# Side-chain swaps in a nanobody against 8-oxo-dGTP diphosphatase

The target is 8-oxo-dGTP diphosphatase from Bacteroidota.

Target sequence: MKNAIKVACAIIAIDHKFLVVQRSESMNLPLKWEFPGGKIELNETEEECVLREIEEELNIEVTLVKRLTSSFFEYPNIAIELIPFLANYEKGEIKLKEHKQYILLNKKELIRLDWADADLPIVKELQEL

Starting nanobody, numbered sequentially along the chain: QLQLVESGGGLVQPGGSLRLSCEASGFTFSRSYMGWYRQAPGKQRELVAFILSGGGTYYADSVKGRFTISRDNAKNTVYLQMNSLRPEDTAIYYCAKERSGRSGGFVADAQYWGKGTPVTVSS

Predicted complex (target, then binder):
Amino acid sequence: MKNAIKVACAIIAIDHKFLVVQRSESMNLPLKWEFPGGKIELNETEEECVLREIEEELNIEVTLVKRLTSSFFEYPNIAIELIPFLANYEKGEIKLKEHKQYILLNKKELIRLDWADADLPIVKELQEL
Amino acid sequence: QLQLVESGGGLVQPGGSLRLSCEASGFTFSRSYMGWYRQAPGKQRELVAFILSGGGTYYADSVKGRFTISRDNAKNTVYLQMNSLRPEDTAIYYCAKERSGRSGGFVADAQYWGKGTPVTVSS
Repeated sequence: MKNAIKVACAIIAIDHKFLVVQRSESMNLPLKWEFPGGKIELNETEEECVLREIEEELNIEVTLVKRLTSSFFEYPNIAIELIPFLANYEKGEIKLKEHKQYILLNKKELIRLDWADADLPIVKELQEL
Repeated sequence: QLQLVESGGGLVQPGGSLRLSCEASGFTFSRSYMGWYRQAPGKQRELVAFILSGGGTYYADSVKGRFTISRDNAKNTVYLQMNSLRPEDTAIYYCAKERSGRSGGFVADAQYWGKGTPVTVSS
């Protein structure tokens, strides 16, 4: 089995809506939508990674509620495991570090976005909760 | 200003070794992901290896077991140790600063590139 890069992300609930971010024009997969997160560092837990990445990328604090099913995506030379957590917003002003924009959407509206491929299975699982 | 300066390329016989270096400036190196890419004549640039800010590493299948990426945060330098070199490793090797975060579900998302350092493996 190929080594997989582990990526953690957060599905952040704010006032019964979910926070989603859009990739910038200069990123790969430009303008695609994704749940915010990042790569798990050496000696870092999935949970520590999500909390760190959300603070770094969005300038907010969240509490983790529940780990959802990993989404696996395979490229020719490596595999990606996207590890999603349901989270609740706690505090802070949303300030985007690199993303083009964010939006807050009701659960049923999420499927309408142009998602990065890795995120789509997570969106579908979320629809059934 | 952001700069990435590669060095250490050259001519080497098959089975030999080279160590590439990339000295970085103009950004917070210790919090950045870094990568090595290569481009052979007539081919597209391809990822060879990358390293997370915390030291986790990833390699293309074609170089696993032969190449090692490492970093020295005190020197703002990323290295590529290339052992057991083969003629097919002949390419221009580029250092890259990678974007942080998720990389859109891809392995890496290069943000800035160095000028490259040529490596020729020839008998």

All structures and binding effects described here are computed predictions, and none has been measured.

## Round 1: Y58L/G105L

Carrying Y58L/G105L, the binder is predicted to bind far worse than the starting design. Y58 in CDR2 originally rests against target I5 and I78, while the backbone of G105 in CDR3 hydrogen-bonds to target Y75. The variant cannot be placed reliably, so crowding by leucine at 105 is only a guess. The starting sequence remains the working design.

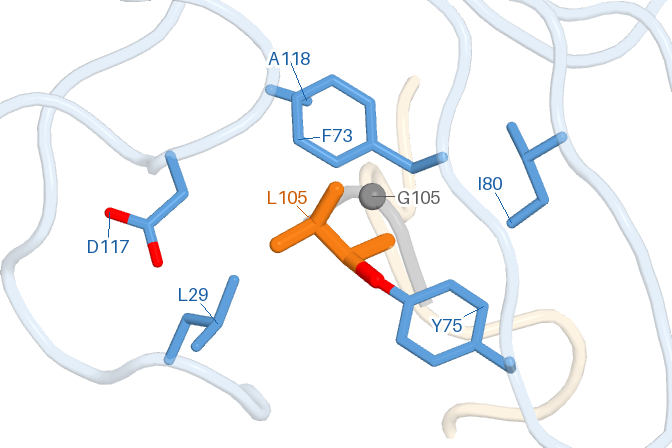
G105L near target L29, Y75 and I80, with the old side chain gray, the new one orange and target residues blue. The close-ups each come from a single predicted structure, whose polar contacts are dashed; some don't hold up in repeat predictions, and the text doesn't count them.

## Round 2: R99K/R102Q/S103P

Given R99K/R102Q/S103P, the model expects greatly diminished binding. In the working design's CDR3, R99 hydrogen-bonds to target S26, R102 forms salt bridges with target E34 and D119, and S103 bonds to target N28 and K39. No dependable pose emerges for the variant. Glutamine removes a charge and proline restricts the backbone, but their effects cannot be separated.

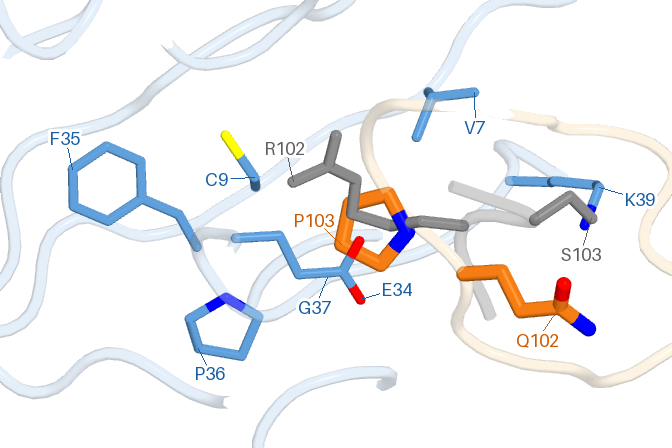
R102Q/S103P beside target V7, E34, G37 and K39.

## Round 3: G54R/F106G/V107D

Swapping in G54R/F106G/V107D is predicted to make a stronger binder, which becomes the working design. R54 in CDR2 keeps the backbone bond to target E41 and also leans against that residue, though near the positive target R52. In CDR3, G106 gives up the ring's contacts with target N28, L29 and Y75, and D107 trades hydrophobic contact with target I5 and I78 for a backbone bond to N28. Binder R99 gains a salt bridge to target E98, so a rearranged loop may repay the lost packing.

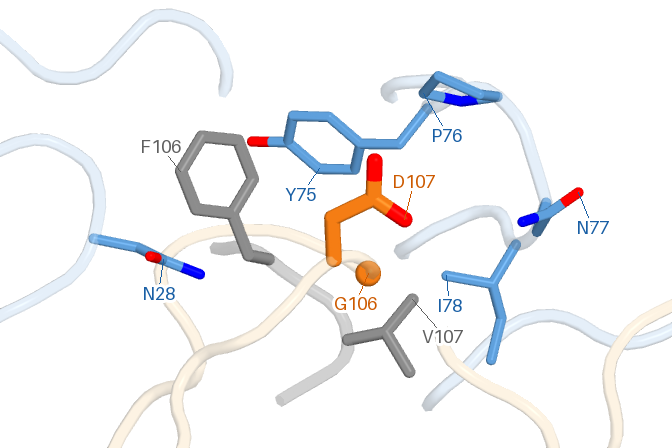
F106G/V107D near target N28, Y75 and I78, with the old binder laid onto the new pose.

## Round 4: R99P/A108G

With R99P/A108G, the binder is predicted to bind worse than the working design. Proline loses the arginine's hydrogen bonds to target S26, its contact with M27 and its salt bridge to E98. Binder D109 also parts from target R23. Position 108 makes no lasting contact in either form, which makes R99P the likelier cause.

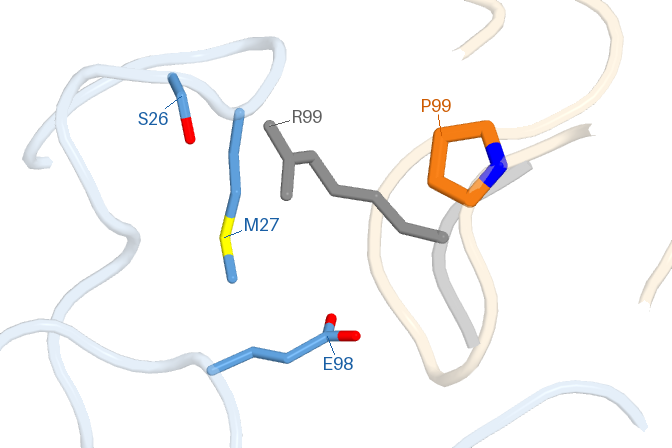
R99P beside target S26, M27 and E98.

## Round 5: F50W/R54H/S100H

Given F50W/R54H/S100H, expected binding falls sharply. In CDR2, W50 adds target I78 to its contacts with I5 and K39, and H54 adds a hydrogen bond to target E41. In CDR3, H100 loses the serine's hydrogen bond to target E57 and only grazes that region. A small hydroxyl may fit there better than a ring, although the contacts hardly explain so large a drop.

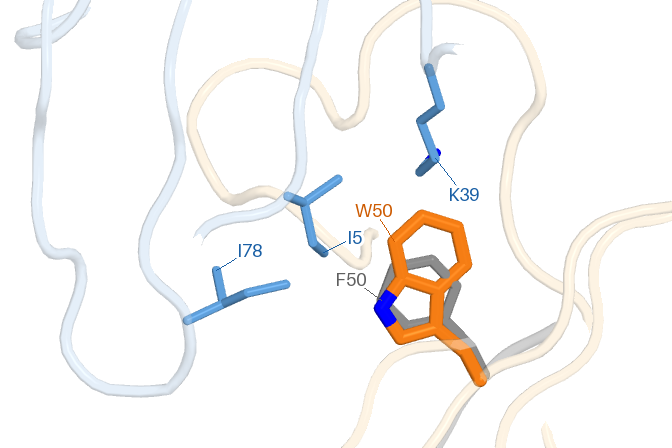
F50W against target I5, K39 and I78.

## Round 6: G101P/G105S/G106F

Swapping in G101P/G105S/G106F leaves a much weaker binder in the model. S105 settles against target Y75, and F106 against target I5, K39 and I78, but P101 loses the glycine's backbone bonds to target K39 and E57. Proline has no amide hydrogen, and replacing these glycines narrows the shapes open to CDR3, which may outweigh the added packing.

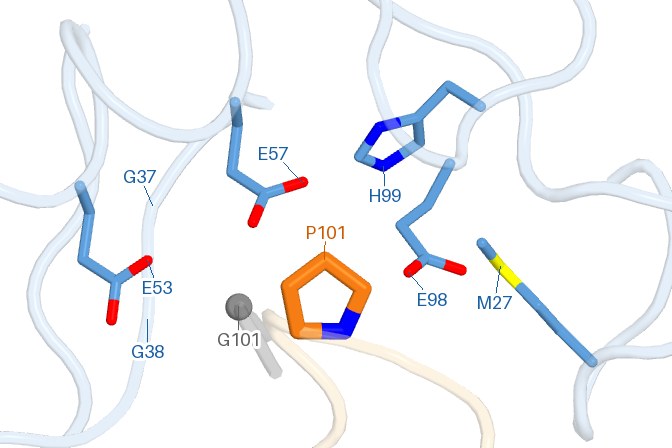
G101P near target G37, G38 and E57.

## Round 7: R99I/G104V

Carrying R99I/G104V, the binder is predicted to bind less well than the working design. I99 preserves contact with target M27, but its hydrocarbon side chain cannot reproduce the bonds to target S26 and E98. V104, like the glycine before it, only brushes target L29 and Y75, apparently offering little in return.

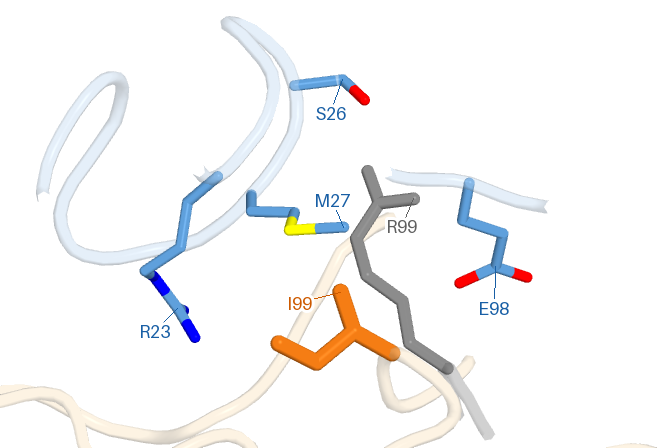
R99I among target R23, S26, M27 and E98.

## Round 8: R54I/G104D/D109Y

Given R54I/G104D/D109Y, the model expects much poorer binding. I54 retains the contacts with target E41. D104 gains a salt bridge to target R23 but approaches the acidic target E34. Y109 still lies against target N28, yet loses both the bond to its backbone and the aspartate's salt bridge to R23. That loss is a plausible cause, though it is not tested alone.

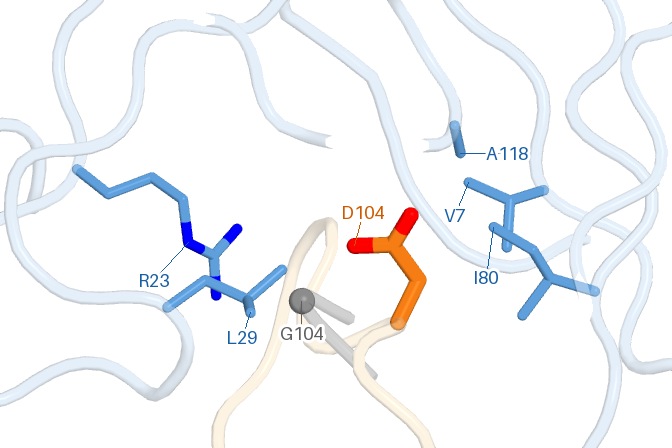
G104D near target R23, L29 and I80.

## Round 9: S53N/Y58P

Swapping in S53N/Y58P is predicted to give about as good a binder, and the working design is unchanged. N53 engages target E41 more extensively than serine does, while binder Y33 loses its bond to that glutamate. P58 touches target I5 and I78 where tyrosine touches A4 and I5. These CDR2 gains and losses seem to cancel.

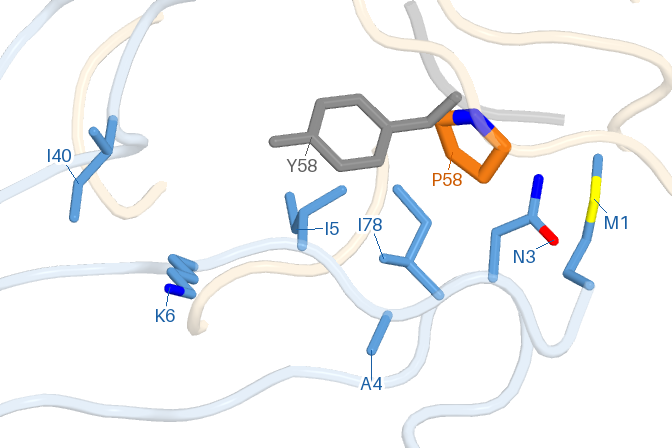
Y58P beside target A4, I5 and I78.

## Round 10: R54P/G104T/D107K

With R54P/G104T/D107K, predicted binding is worse than that of the working design. P54 loses the backbone bond to target E41, and neighbouring binder S53 loses its bond there too. T104 gains a hydrogen bond to target N28 and contact with R23 and L29, but K107 gives up the backbone bond to N28. The loosened hold on E41 may explain part of the decline.

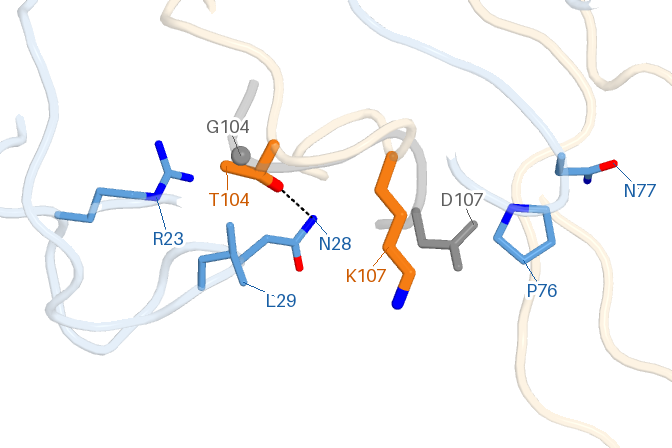
G104T/D107K near target R23, N28 and L29.

## Round 11: Y33R/G101Y/G105A

Given Y33R/G101Y/G105A, computed binding is severely diminished. In the working design, Y33 of CDR1 lies along target K39 and bonds to E41, G101 bonds through its backbone to target K39 and E57, and G105 skims target Y75. The variant has no trustworthy pose. Repulsion between R33 and target K39, or crowding at 101, remains conjecture.

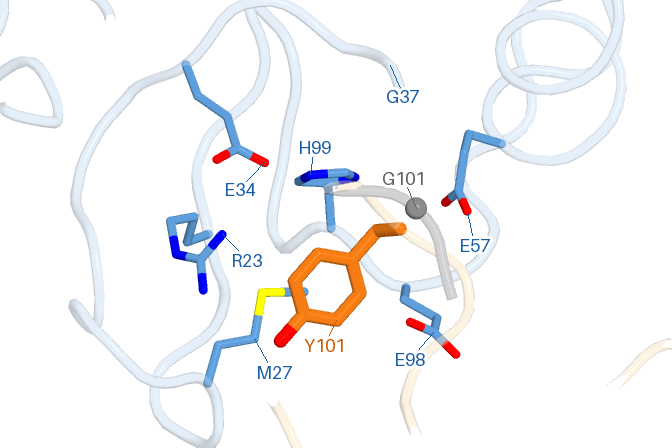
G101Y among target E34, G37, E57 and E98.

## Round 12: R102Y/D107S

Swapping in R102Y/D107S is expected to weaken binding. R102 fits among target V7, G37 and L82, bonds to the F35 backbone and pairs with E34 and D119, whereas tyrosine keeps only contact with E34. Since position 107 still hydrogen-bonds to target N28, the missing positive charge in this acidic pocket is the likelier cause.

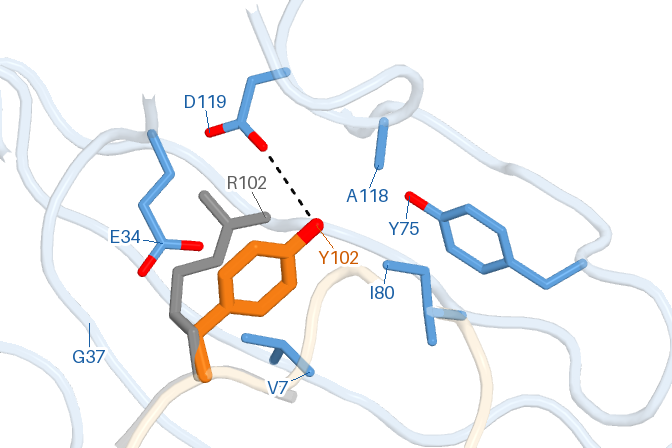
R102Y near target V7, E34 and D119.

## Round 13: S103A/G104D/Q111E

Carrying S103A/G104D/Q111E, the binder is predicted to bind better and becomes the working design. A103 nestles against target I5 and K39, where serine makes only glancing contact. D104, replacing a loosely engaged glycine, bonds to target N28 and Y75 and rests on L29, despite nearby D119. E111 exchanges a hydrogen bond to target E98 for possible repulsion, and binder R99 loses its bridge to E98.

G104D also appears in round 8, with different contacts and the opposite outcome, so its value seems to depend on the accompanying swaps.

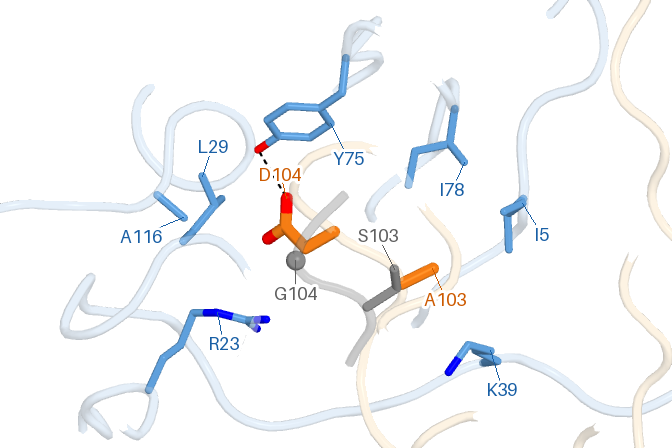
S103A/G104D beside target I5, L29, K39 and Y75.

## Round 14: R54G/G56T/A103G

Given R54G/G56T/A103G, the model expects reduced binding. T56 gains hydrogen bonds to target E41 and the L42 backbone, but G54 keeps only its backbone bond to E41. G103 loses the methyl group that meets target I5 and K39, and binder D104 loses its bonds to target N28 and Y75. Alanine may therefore help hold its neighbour in place.

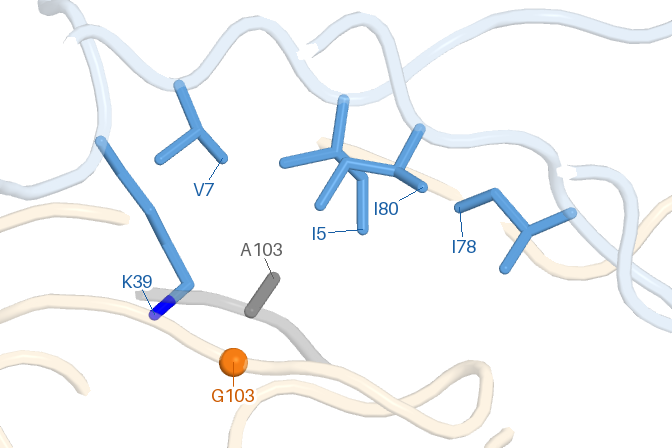
A103G near target I5, K39 and I78.

## Round 15: Y33D/G56R

Swapping in Y33D/G56R yields a stronger predicted binder, and both swaps enter the working design. D33 gives up the tyrosine's hydrogen bond to target E41 and sits near that like charge, but forms a salt bridge with target K39. R56 reaches the backbone of target I40 and E41 and lies against L42, which glycine scarcely meets. Both changes suit this stretch of the target, and neither can be credited alone.

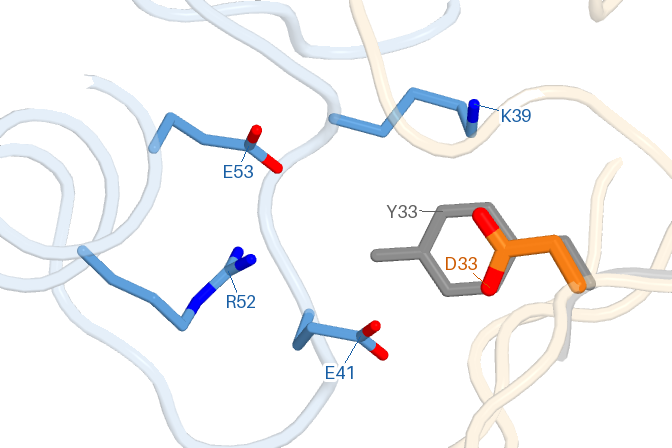
Y33D beside target K39 and E41.

## Round 16: L52I/R99E/D109T

With L52I/R99E/D109T, the binder is predicted to bind far worse than the working design. I52 keeps the contacts with target K39 and E41. E99 abandons target S26 for R23 and N28, while T109 loses the salt bridge to R23. Binder S100 also lets go of target E57 and K97. Moving the negative charge seems to rearrange CDR3 at a cost that the new bonds do not cover.

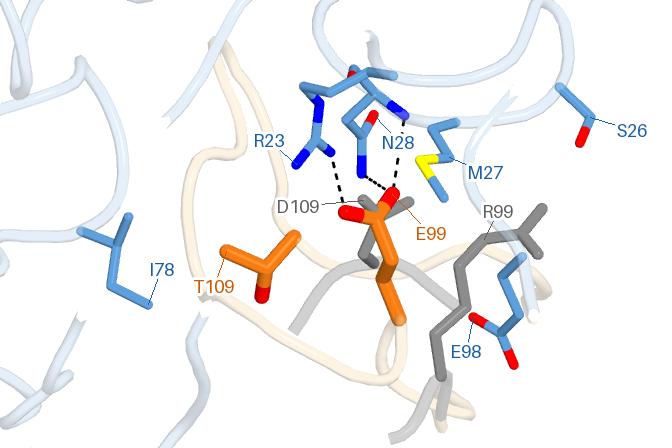
R99E/D109T among target R23, S26, M27 and N28.

## Round 17: D104Q/D107Y

Given D104Q/D107Y, expected binding declines. Q104 replaces possible repulsion from target E34 and D119 with hydrogen bonds, but loses the bond to Y75. Y107 forfeits the hydrogen bond to target N28 and only skims I78, while binder R102 loses contact with target V7. Any relief of charge apparently fails to offset these losses.

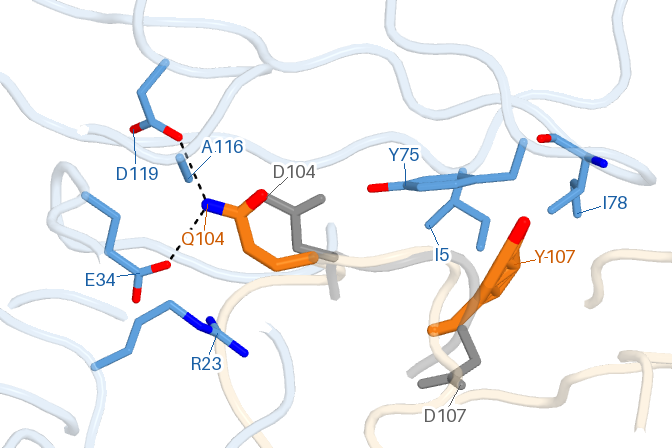
D104Q/D107Y near target E34, Y75, I78 and D119.

## Round 18: F50I/R99L/D104F

Swapping in F50I/R99L/D104F is predicted to leave a far weaker binder. I50 hardly reaches target I5, on which phenylalanine rests, and L99 loses the bonds to target S26 and K39. F104 lies against target Y75 and I80 but sacrifices hydrogen bonds to N28 and Y75. Hydrophobic contact seems a poor substitute for this polar network.

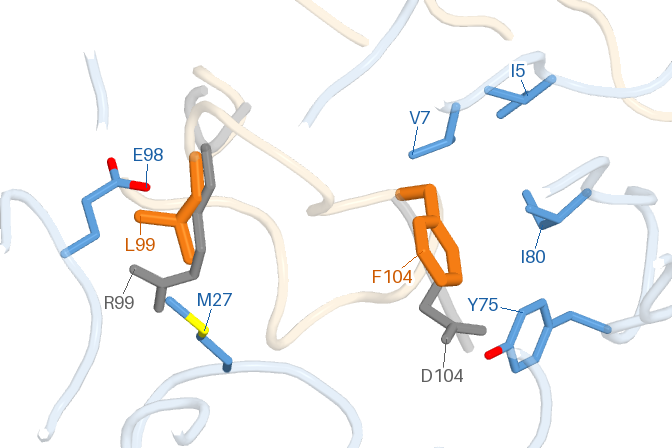
R99L/D104F near target M27, Y75 and I80, with the old binder laid onto the new pose.

## The resulting design

The best design is that of round 15, which retains the swaps of rounds 3 and 13. It carries Y33D/G54R/G56R/S103A/G104D/F106G/V107D/Q111E and is predicted to bind far better than the start, with a confidently modelled interface.

Final sequence: QLQLVESGGGLVQPGGSLRLSCEASGFTFSRSDMGWYRQAPGKQRELVAFILSRGRTYYADSVKGRFTISRDNAKNTVYLQMNSLRPEDTAIYYCAKERSGRADGGDADAEYWGKGTPVTVSS

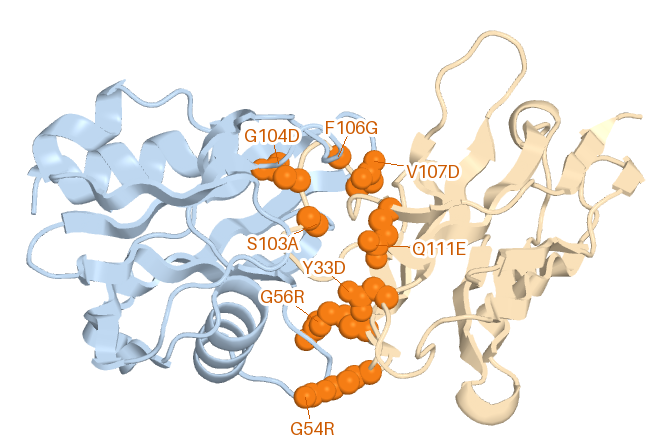
The whole final complex, with the target pale blue, the binder pale orange and side chains that differ from the start as orange spheres.

## What the target wants from a binder

The predictions favor a largely polar CDR3, although every round combines swaps and each position's role is therefore inferred. Binder R102 supplies a long, positive side chain to target E34 and D119. R99 holds target S26 and M27, the small hydroxyl of S100 meets target E57, and D109 pairs with target R23. Aspartates at 104 and 107 bond to target N28, and alanine at 103 fits against target I5 and K39.

In CDR1 and CDR2, the favored design grips target K39 to L42 with an acid at 33, a hydrogen-bonding side chain at 53 and arginines at 54 and 56. Binder F50 and Y58 cover target I5, with proline tolerated at 58 alongside S53N.

The predictions disfavor combinations that replace binder R99, R102 or D109, enlarge the glycines at 101 and 105, or put a hydrophobic side chain at 104. Nearby like charges can be tolerated, whereas extra bulk seldom makes up for lost hydrogen bonds and salt bridges.